# Fitting a nanobody to the helices of a GntR-type protein

A helical surface that mixes acidic side chains with hydrophobic ones poses a chemical problem: a binder must cover the oily parts without stripping water from charges it cannot pair. The target here, an HTH GntR-type domain-containing protein from Actinomycetes, presents such a surface.

Target sequence: MSDTEAPMSKADYVYHRLSREIRNAEIPGGTPLRATAVAERLGVSITPVREAFRRLERDRLISYERHHGATVIDLSDEALLEFYQVRAAVEGLGARLAAAVITRAELDQLWRLHESMVDNERKGRHELLGEQSRRLHLTITDIGGPAFLGAHVRSLHDSYPVPEGASLWLDPDAAKNHLAAHEQLCRALQVGDGHTAERIMVEHIEFSGGYRLGRRGPA

Starting nanobody: QVQLVESGGGLVQAGGSLRLSCAASGNIFGFINSGWYRQTPGSQRELVATIYRGLRSSAGNTNYVDSVKGRFTISGDNAKNTVYLQMSSLKPEDTAVYYCNLLALGRGSRKVGRYWGQGTQVTVSS

Predicted structure:
Amino acid sequence: MSDTEAPMSKADYVYHRLSREIRNAEIPGGTPLRATAVAERLGVSITPVREAFRRLERDRLISYERHHGATVIDLSDEALLEFYQVRAAVEGLGARLAAAVITRAELDQLWRLHESMVDNERKGRHELLGEQSRRLHLTITDIGGPAFLGAHVRSLHDSYPVPEGASLWLDPDAAKNHLAAHEQLCRALQVGDGHTAERIMVEHIEFSGGYRLGRRGPA
Amino acid sequence: QVQLVESGGGLVQAGGSLRLSCAASGNIFGFINSGWYRQTPGSQRELVATIYRGLRSSAGNTNYVDSVKGRFTISGDNAKNTVYLQMSSLKPEDTAVYYCNLLALGRGSRKVGRYWGQGTQVTVSS
């Protein structure tokens, strides 16, 4: 059956077009977005552009700054470093708290996910590992902080763009280092060692940031 | 200004060892990533080894290109702002100019700095 649902709204069109351009770095981070200029470029009125901007801001692809209006989120080395430092702090806390409360069933779930990732790496199915890693991190932080922390960590993972070509999971050596870190993390959770779980998570995430920054070209 | 100075290169017989050093000078707040690259004439620089550091952590995860695994070891000394490449079981194929690379955060700056050394020649004779 061909698509019989309502046609894509003009706001949907603008949102998807700009989202793609931002995620592909066709519009650089820090670029001002003026609703009138976007409307002219895309051949739509200003109303759907402003609607799309609100969606883009909700998804953290643009931001509003006092005195500057809408601006594409900056993917500079500095922004990427900050992103990973924030993740390290909050996901580290999530791991520490999870160690205190994780159930046998939850631990079994993490081990099954980890073992699946090991198997996929061994079989050369590297395209699956990024999402599996995301699920592992979100599971741990949901266990440690189900009221607030899990939701905020999920928002960090879902909203901030990291280009597809920056995936460390395509590098076999980096992938093996990350799988070893995941195993050590699961072992710390298994014995309830919150401080070790936090340390491993922080180191694991800082490695990810350093790897991605190291593969970017000069500024 | 951050500057990198490599040392420790030279001529060595196949099977021998060398230790390369890369000392960073300047106002460094923290290290993010350090690495060694090598280049032969007419080729692009090839990654040899990296050591990943953290602003909050002391652990140093390492990665190596396959051709040097088991023979080369990268390590760091944060107190001396220095990264090392211990090379053993050297082969004629390891002959190249070796360059140090550093990603770091300088004091008084929000910029991530990317620095290269001038290179040090390693020549492995058969």

All structures and binding effects here are computed, not measured, and may be mistaken. Numbering runs sequentially along each chain, with no antibody scheme. Each variant changes the nanobody and is compared with its parent, the best design so far.

## 1. Positions 55 and 56

In the CDR2 loop, leucine 55 changes to glycine and arginine 56 to phenylalanine. Leu55 rests on target Leu81 and Gln85, Arg56 on Gln85, Ala89 and Glu206, and both backbones hydrogen-bond to Glu206.

The variant ranks far worse, with no reliable bound structure. A looser loop or the loss of a polar side chain could be responsible.

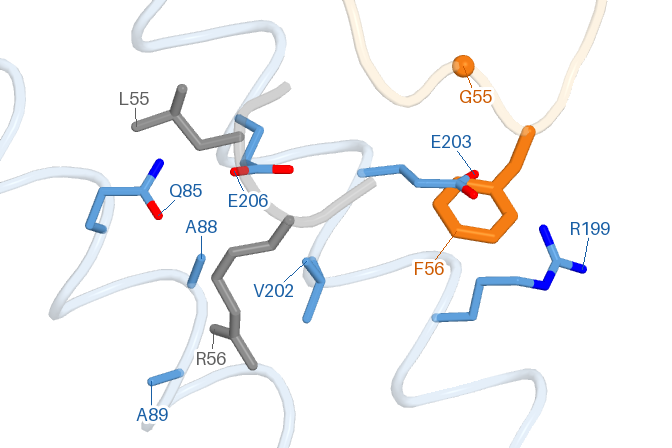
Leucine 55 to glycine and arginine 56 to phenylalanine on the parent's pose near target Gln85 and Glu206, with old side chains gray, new ones orange and target residues blue. Only one of the repeated predictions is pictured each time, with dashes for its possible hydrogen bonds; the text counts only contacts that most of the models share.

## 2. Positions 32, 52 and 110

This variant takes isoleucine 32 to phenylalanine, tyrosine 52 to threonine and arginine 110 to glycine. Ile32 touches target Leu81, Tyr52 covers target Phe207, Gly210 and Tyr211, and Arg110 grazes target Glu78.

Computed binding goes down sharply, and the nanobody's placement becomes uncertain. Threonine may be too short to cover that patch, though no change is isolated.

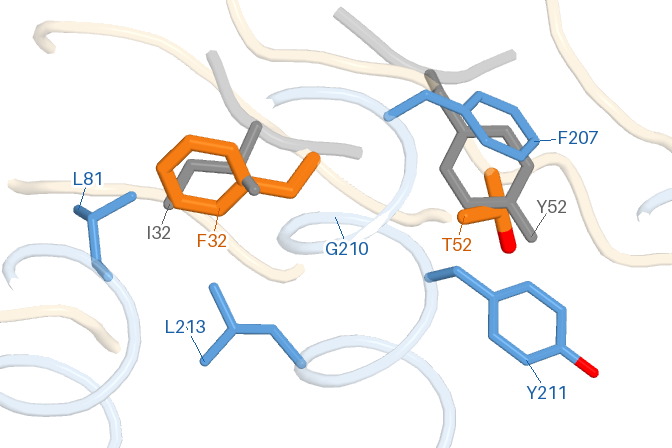
Tyrosine 52 to threonine and isoleucine 32 to phenylalanine, near target Leu81, Phe207 and Tyr211.

## 3. Positions 54, 56 and 105

Next come glycine 54 to tyrosine, arginine 56 to leucine and leucine 105 to isoleucine. Gly54 brushes target Glu206, which Arg56 lies against, and Leu105 just reaches target Leu81.

The combination is expected to hurt badly and gives no dependable complex. Two large, mostly nonpolar groups may suit the glutamate's surroundings poorly.

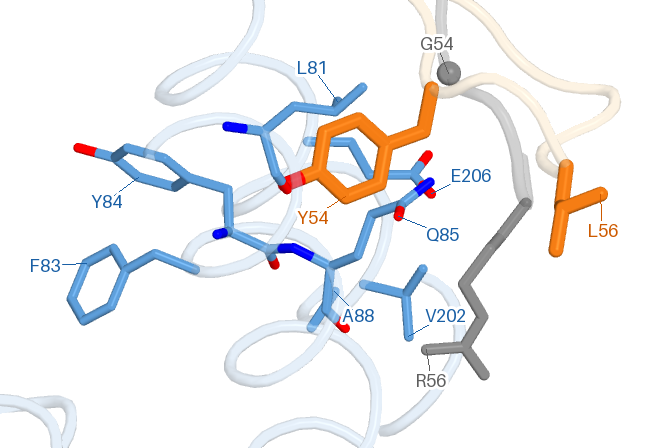
Glycine 54 to tyrosine and arginine 56 to leucine, near target Gln85 and Glu206.

## 4. Positions 32, 33 and 57

The changes are isoleucine 32 to aspartate, asparagine 33 to threonine and serine 57 to asparagine. Ile32 meets target Leu81, while Asn33 hydrogen-bonds to target Gly210's backbone and Ser57 to target Glu206.

Predicted affinity decreases steeply, leaving no trustworthy contacts to inspect. A charge beside leucine and disturbed hydrogen bonds are both plausible costs.

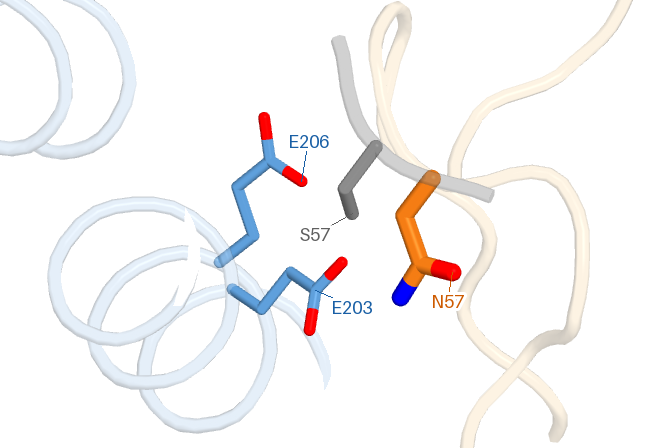
Serine 57 to asparagine, beside target Glu203 and Glu206.

## 5. Positions 33, 103 and 105

Asparagine 33 changes to arginine, leucine 103 to valine and leucine 105 to arginine. The originals respectively bond to target Gly210, lean on target Leu213 and skim target Leu81.

This variant ranks much lower and cannot be placed with confidence. Two long, charged side chains may be hard to accommodate here.

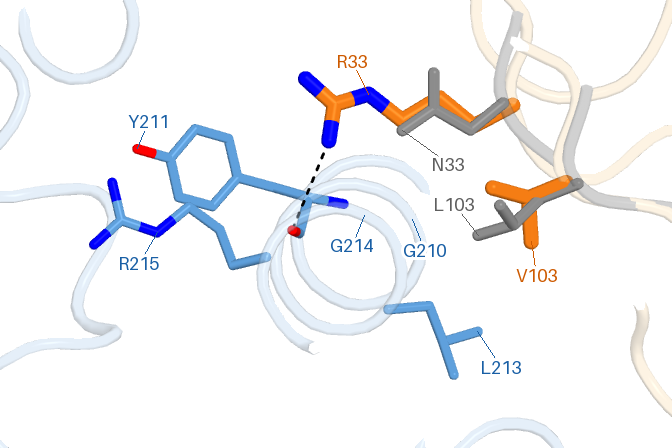
Asparagine 33 to arginine and leucine 103 to valine, near target Gly210 and Leu213.

## 6. Position 55

Changing leucine 55 to phenylalanine replaces a residue that touches target Leu81 and Gln85 and bonds through its backbone to target Glu206.

Computed binding goes down. Phe55 keeps the packing, but both it and binder Arg56 lose their backbone bonds to Glu206, suggesting that the ring displaces the loop.

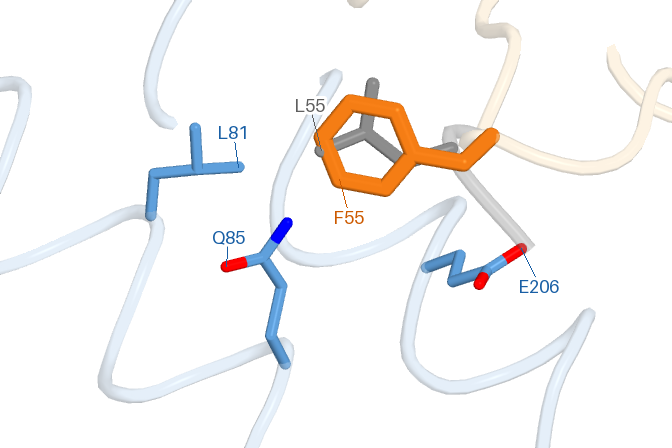
Leucine 55 to phenylalanine, with target Leu81, Gln85 and Glu206.

## 7. Position 54

The sole change is glycine 54 to serine, where the parent hardly touches target Glu206.

Predicted affinity increases, and this becomes the parent. Ser54 hydrogen-bonds to Glu206 and nestles against target Glu203 and Phe207. Binder Ile32 gains contact with target Leu213, though binder Leu55 loses its packing. The benefit probably comes from giving the carboxylate a small hydrogen-bond donor.

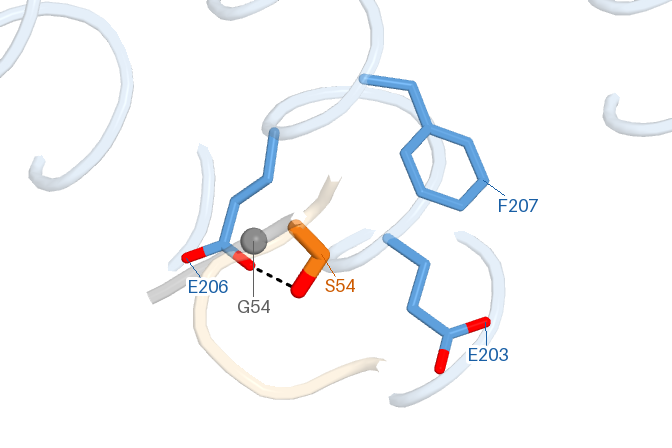
Glycine 54 to serine, with target Glu203, Glu206 and Phe207.

## 8. Position 114

In CDR3, arginine 114 changes to histidine. Arg114 forms a salt bridge with target Asp77 and bonds to target Leu213's backbone, despite the like charge of target Arg216 nearby.

The change is expected to hurt. His114 only grazes target Pro218. Shorter and mostly neutral, it apparently cannot bridge both of arginine's partners.

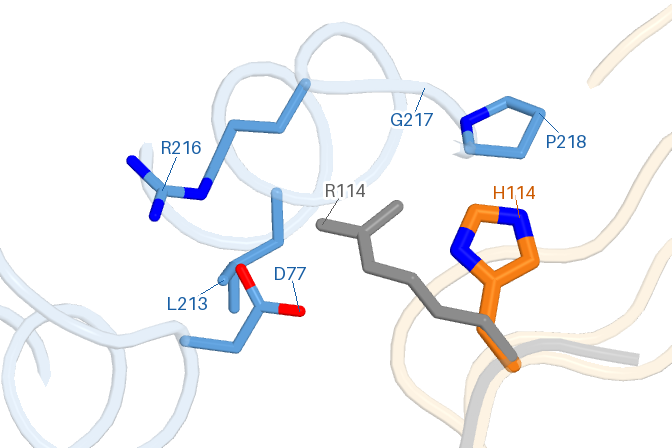
Arginine 114 to histidine, near target Asp77, Leu213 and Pro218.

## 9. Positions 53, 56 and 114

Arginine 114 to histidine returns, with arginine 53 to asparagine and arginine 56 to threonine. Arg114 pairs with target Asp77, Arg53 skims target Glu206 and Phe207, and Arg56 now touches target Val202.

Computed binding is about level, so the parent stays. Thr56 hydrogen-bonds to Glu206, and His114 this time bonds to Asp77. These contacts may offset the lost salt bridge.

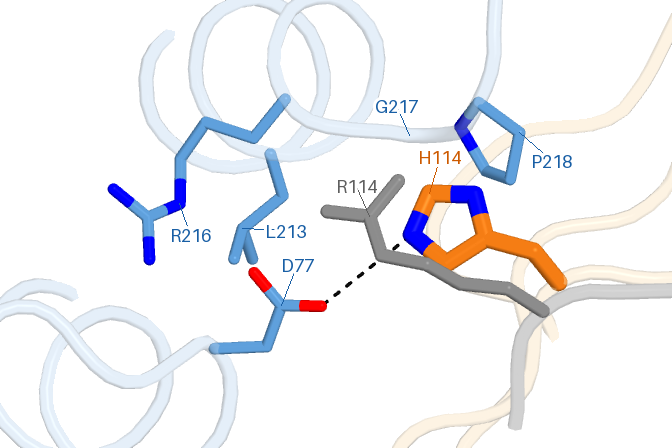
Arginine 114 to histidine, with target Asp77, Gly217 and Pro218.

## 10. Positions 53, 57 and 103

This variant takes arginine 53 to asparagine, serine 57 to threonine and leucine 103 to valine. Arg53 brushes target Glu206 and Phe207, Ser57 just reaches target Glu203, and Leu103 rests on target Leu213.

It ranks higher, and all three changes carry forward. Thr57 packs against Glu203 and hydrogen-bonds to it, binder Arg56 regains its backbone bond to Glu206, and Asn53 and Val103 make little contact. Threonine is a plausible contributor, but is not tested alone.

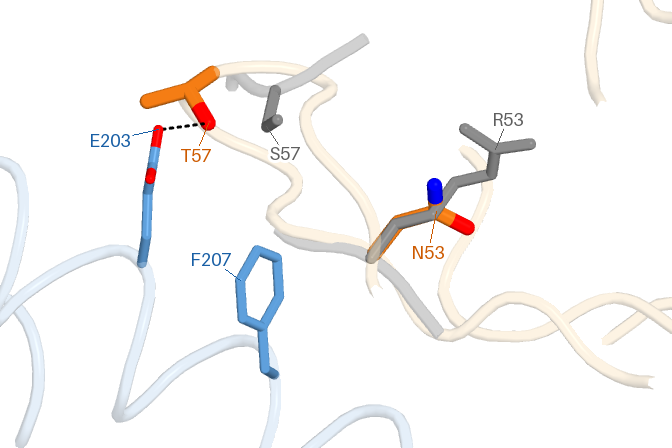
Arginine 53 to asparagine and serine 57 to threonine, near target Glu203 and Phe207.

## 11. Positions 53, 59 and 112

Asparagine 53 changes to serine, alanine 59 to serine and valine 112 to isoleucine. Asn53 grazes target Phe207, Ala59 sits against it, and Val112 contacts target Asp77, Glu78 and Leu81.

Predicted affinity hardly moves, and the parent is kept. Ser59 trades Phe207 for a hydrogen bond to target Glu203, while Ile112 also reaches target Leu213. Gains and losses may cancel.

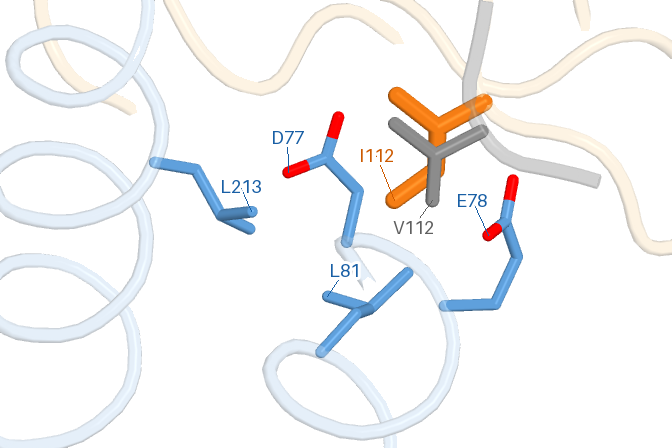
Valine 112 to isoleucine, with target Asp77, Glu78, Leu81 and Leu213.

## 12. Positions 52, 105 and 114

The changes are tyrosine 52 to methionine, leucine 105 to tryptophan and arginine 114 to asparagine. Tyr52 covers the target's Phe207 patch, Leu105 meets target Leu81, and Arg114 pairs with target Asp77.

The variant ranks far lower, without a credible bound arrangement. Losing the salt bridge probably contributes, and tryptophan may add crowding.

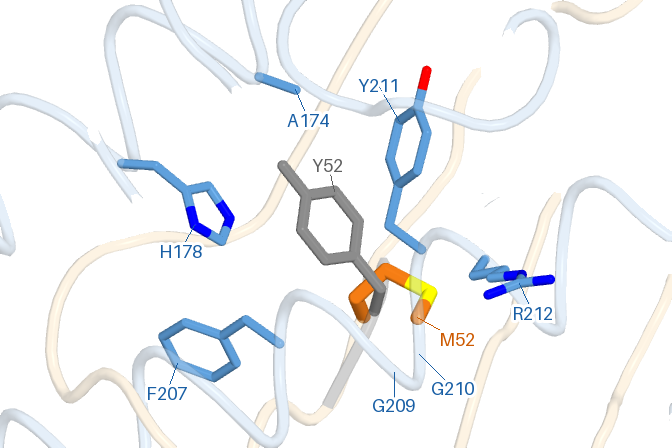
Tyrosine 52 to methionine on the parent's pose, near target His178, Phe207 and Tyr211.

## 13. Positions 52 and 106

Tyrosine 52 changes to glutamate and glycine 106 to leucine. Tyr52 lies over target Phe207, Gly210 and Tyr211, while Gly106 has no lasting target contact.

The pair is expected to help and gives the new parent. Glu52 keeps that packing and adds a hydrogen bond to target His178, a possible source of the gain. Leu106 makes no consistent contact but could influence CDR3's shape.

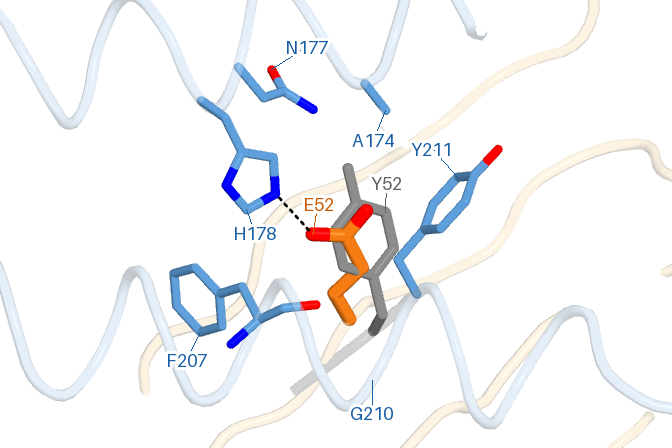
Tyrosine 52 to glutamate, with target His178, Phe207 and Tyr211.

## 14. Positions 32, 105 and 114

Here the changes are isoleucine 32 to aspartate, leucine 105 to tyrosine and arginine 114 to tyrosine. Ile32 and Leu105 share target Leu81, and Arg114 holds target Asp77.

Computed binding goes down heavily, and no convincing complex emerges. Charging a hydrophobic contact while removing a salt bridge could explain it.

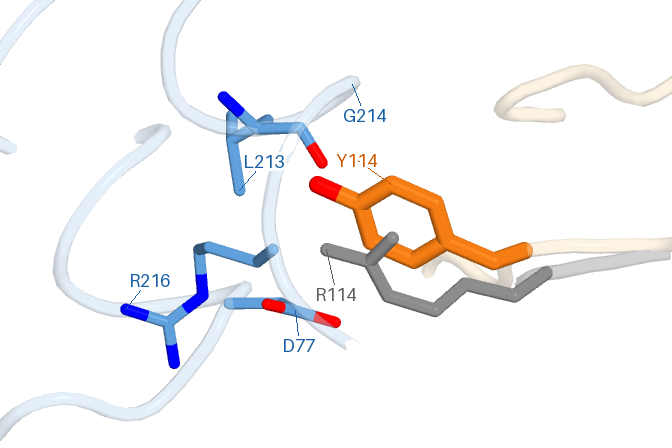
Arginine 114 to tyrosine on the parent's pose, near target Asp77, Leu213 and Arg216.

## 15. Positions 52 and 56

Glutamate 52 changes back to tyrosine, and arginine 56 to threonine. Glu52 hydrogen-bonds to target His178, and Arg56 to target Gln85.

The variant ranks about the same, so the parent stands. Tyr52 bonds instead to target Asn177, and Thr56 to target Glu206. One set of polar contacts seems to replace another, which cautions against calling glutamate essential.

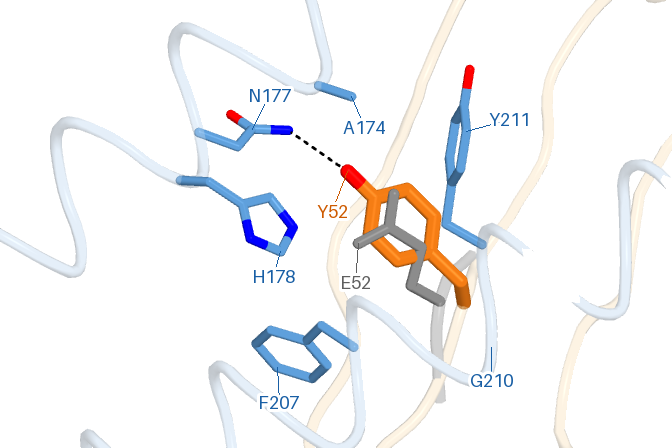
Glutamate 52 to tyrosine, with target Asn177, His178 and Phe207.

## 16. Position 32

The single change is isoleucine 32 to glutamate, at a position resting against target Leu81 and Leu213.

Predicted affinity decreases greatly. Glu32 still touches both leucines, but binder Leu55 and Val112 lose contact with Leu81. The likely cost is taking a carboxylate out of water and setting it against hydrocarbon.

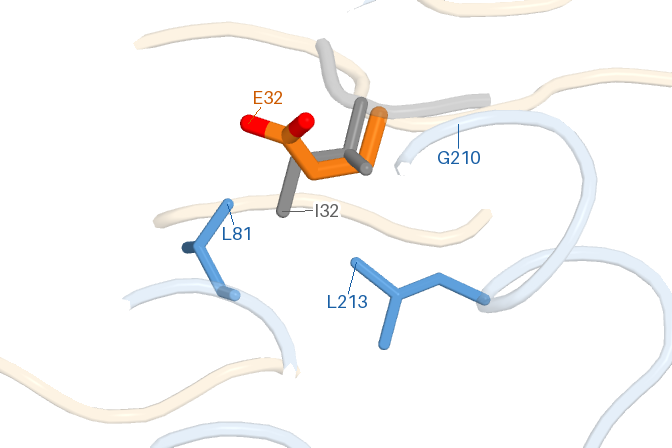
Isoleucine 32 to glutamate, with target Leu81, Gly210 and Leu213.

## What the target wants

Variant 13 is the best overall, ranking far better than the start with a confidently predicted interface. It carries Glu52, Asn53, Ser54, Thr57, Val103 and Leu106.

Final nanobody: QVQLVESGGGLVQAGGSLRLSCAASGNIFGFINSGWYRQTPGSQRELVATIENSLRTSAGNTNYVDSVKGRFTISGDNAKNTVYLQMSSLKPEDTAVYYCNLVALLRGSRKVGRYWGQGTQVTVSS

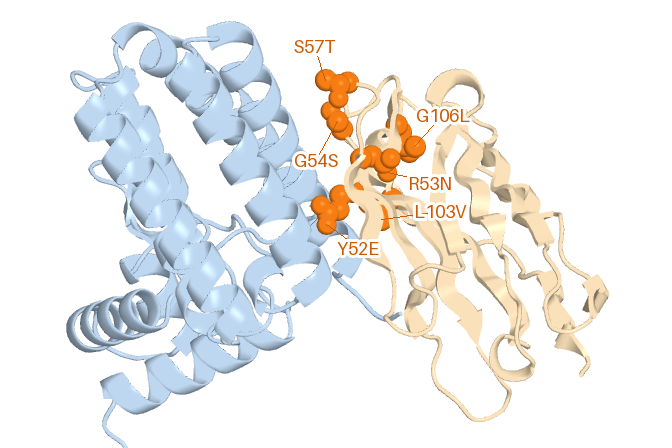
The final complex, with the target pale blue, the binder pale orange and side chains that differ from the start as orange spheres.

The predictions favor an aliphatic cluster around target Leu81, supplied by binder Ile32, Leu55, Leu105 and Val112, together with Arg114 to pair with target Asp77. In CDR2, they favor small hydroxyl side chains at 54 and 57 facing target Glu206 and Glu203, and a polar residue at 56. At binder position 52, glutamate and tyrosine both cover the target's Phe207 patch while offering a polar tip.

The clearest things to avoid in the binder, each predicted from a single change, are a negative charge at 32, phenylalanine at 55 and replacing Arg114 with histidine alone.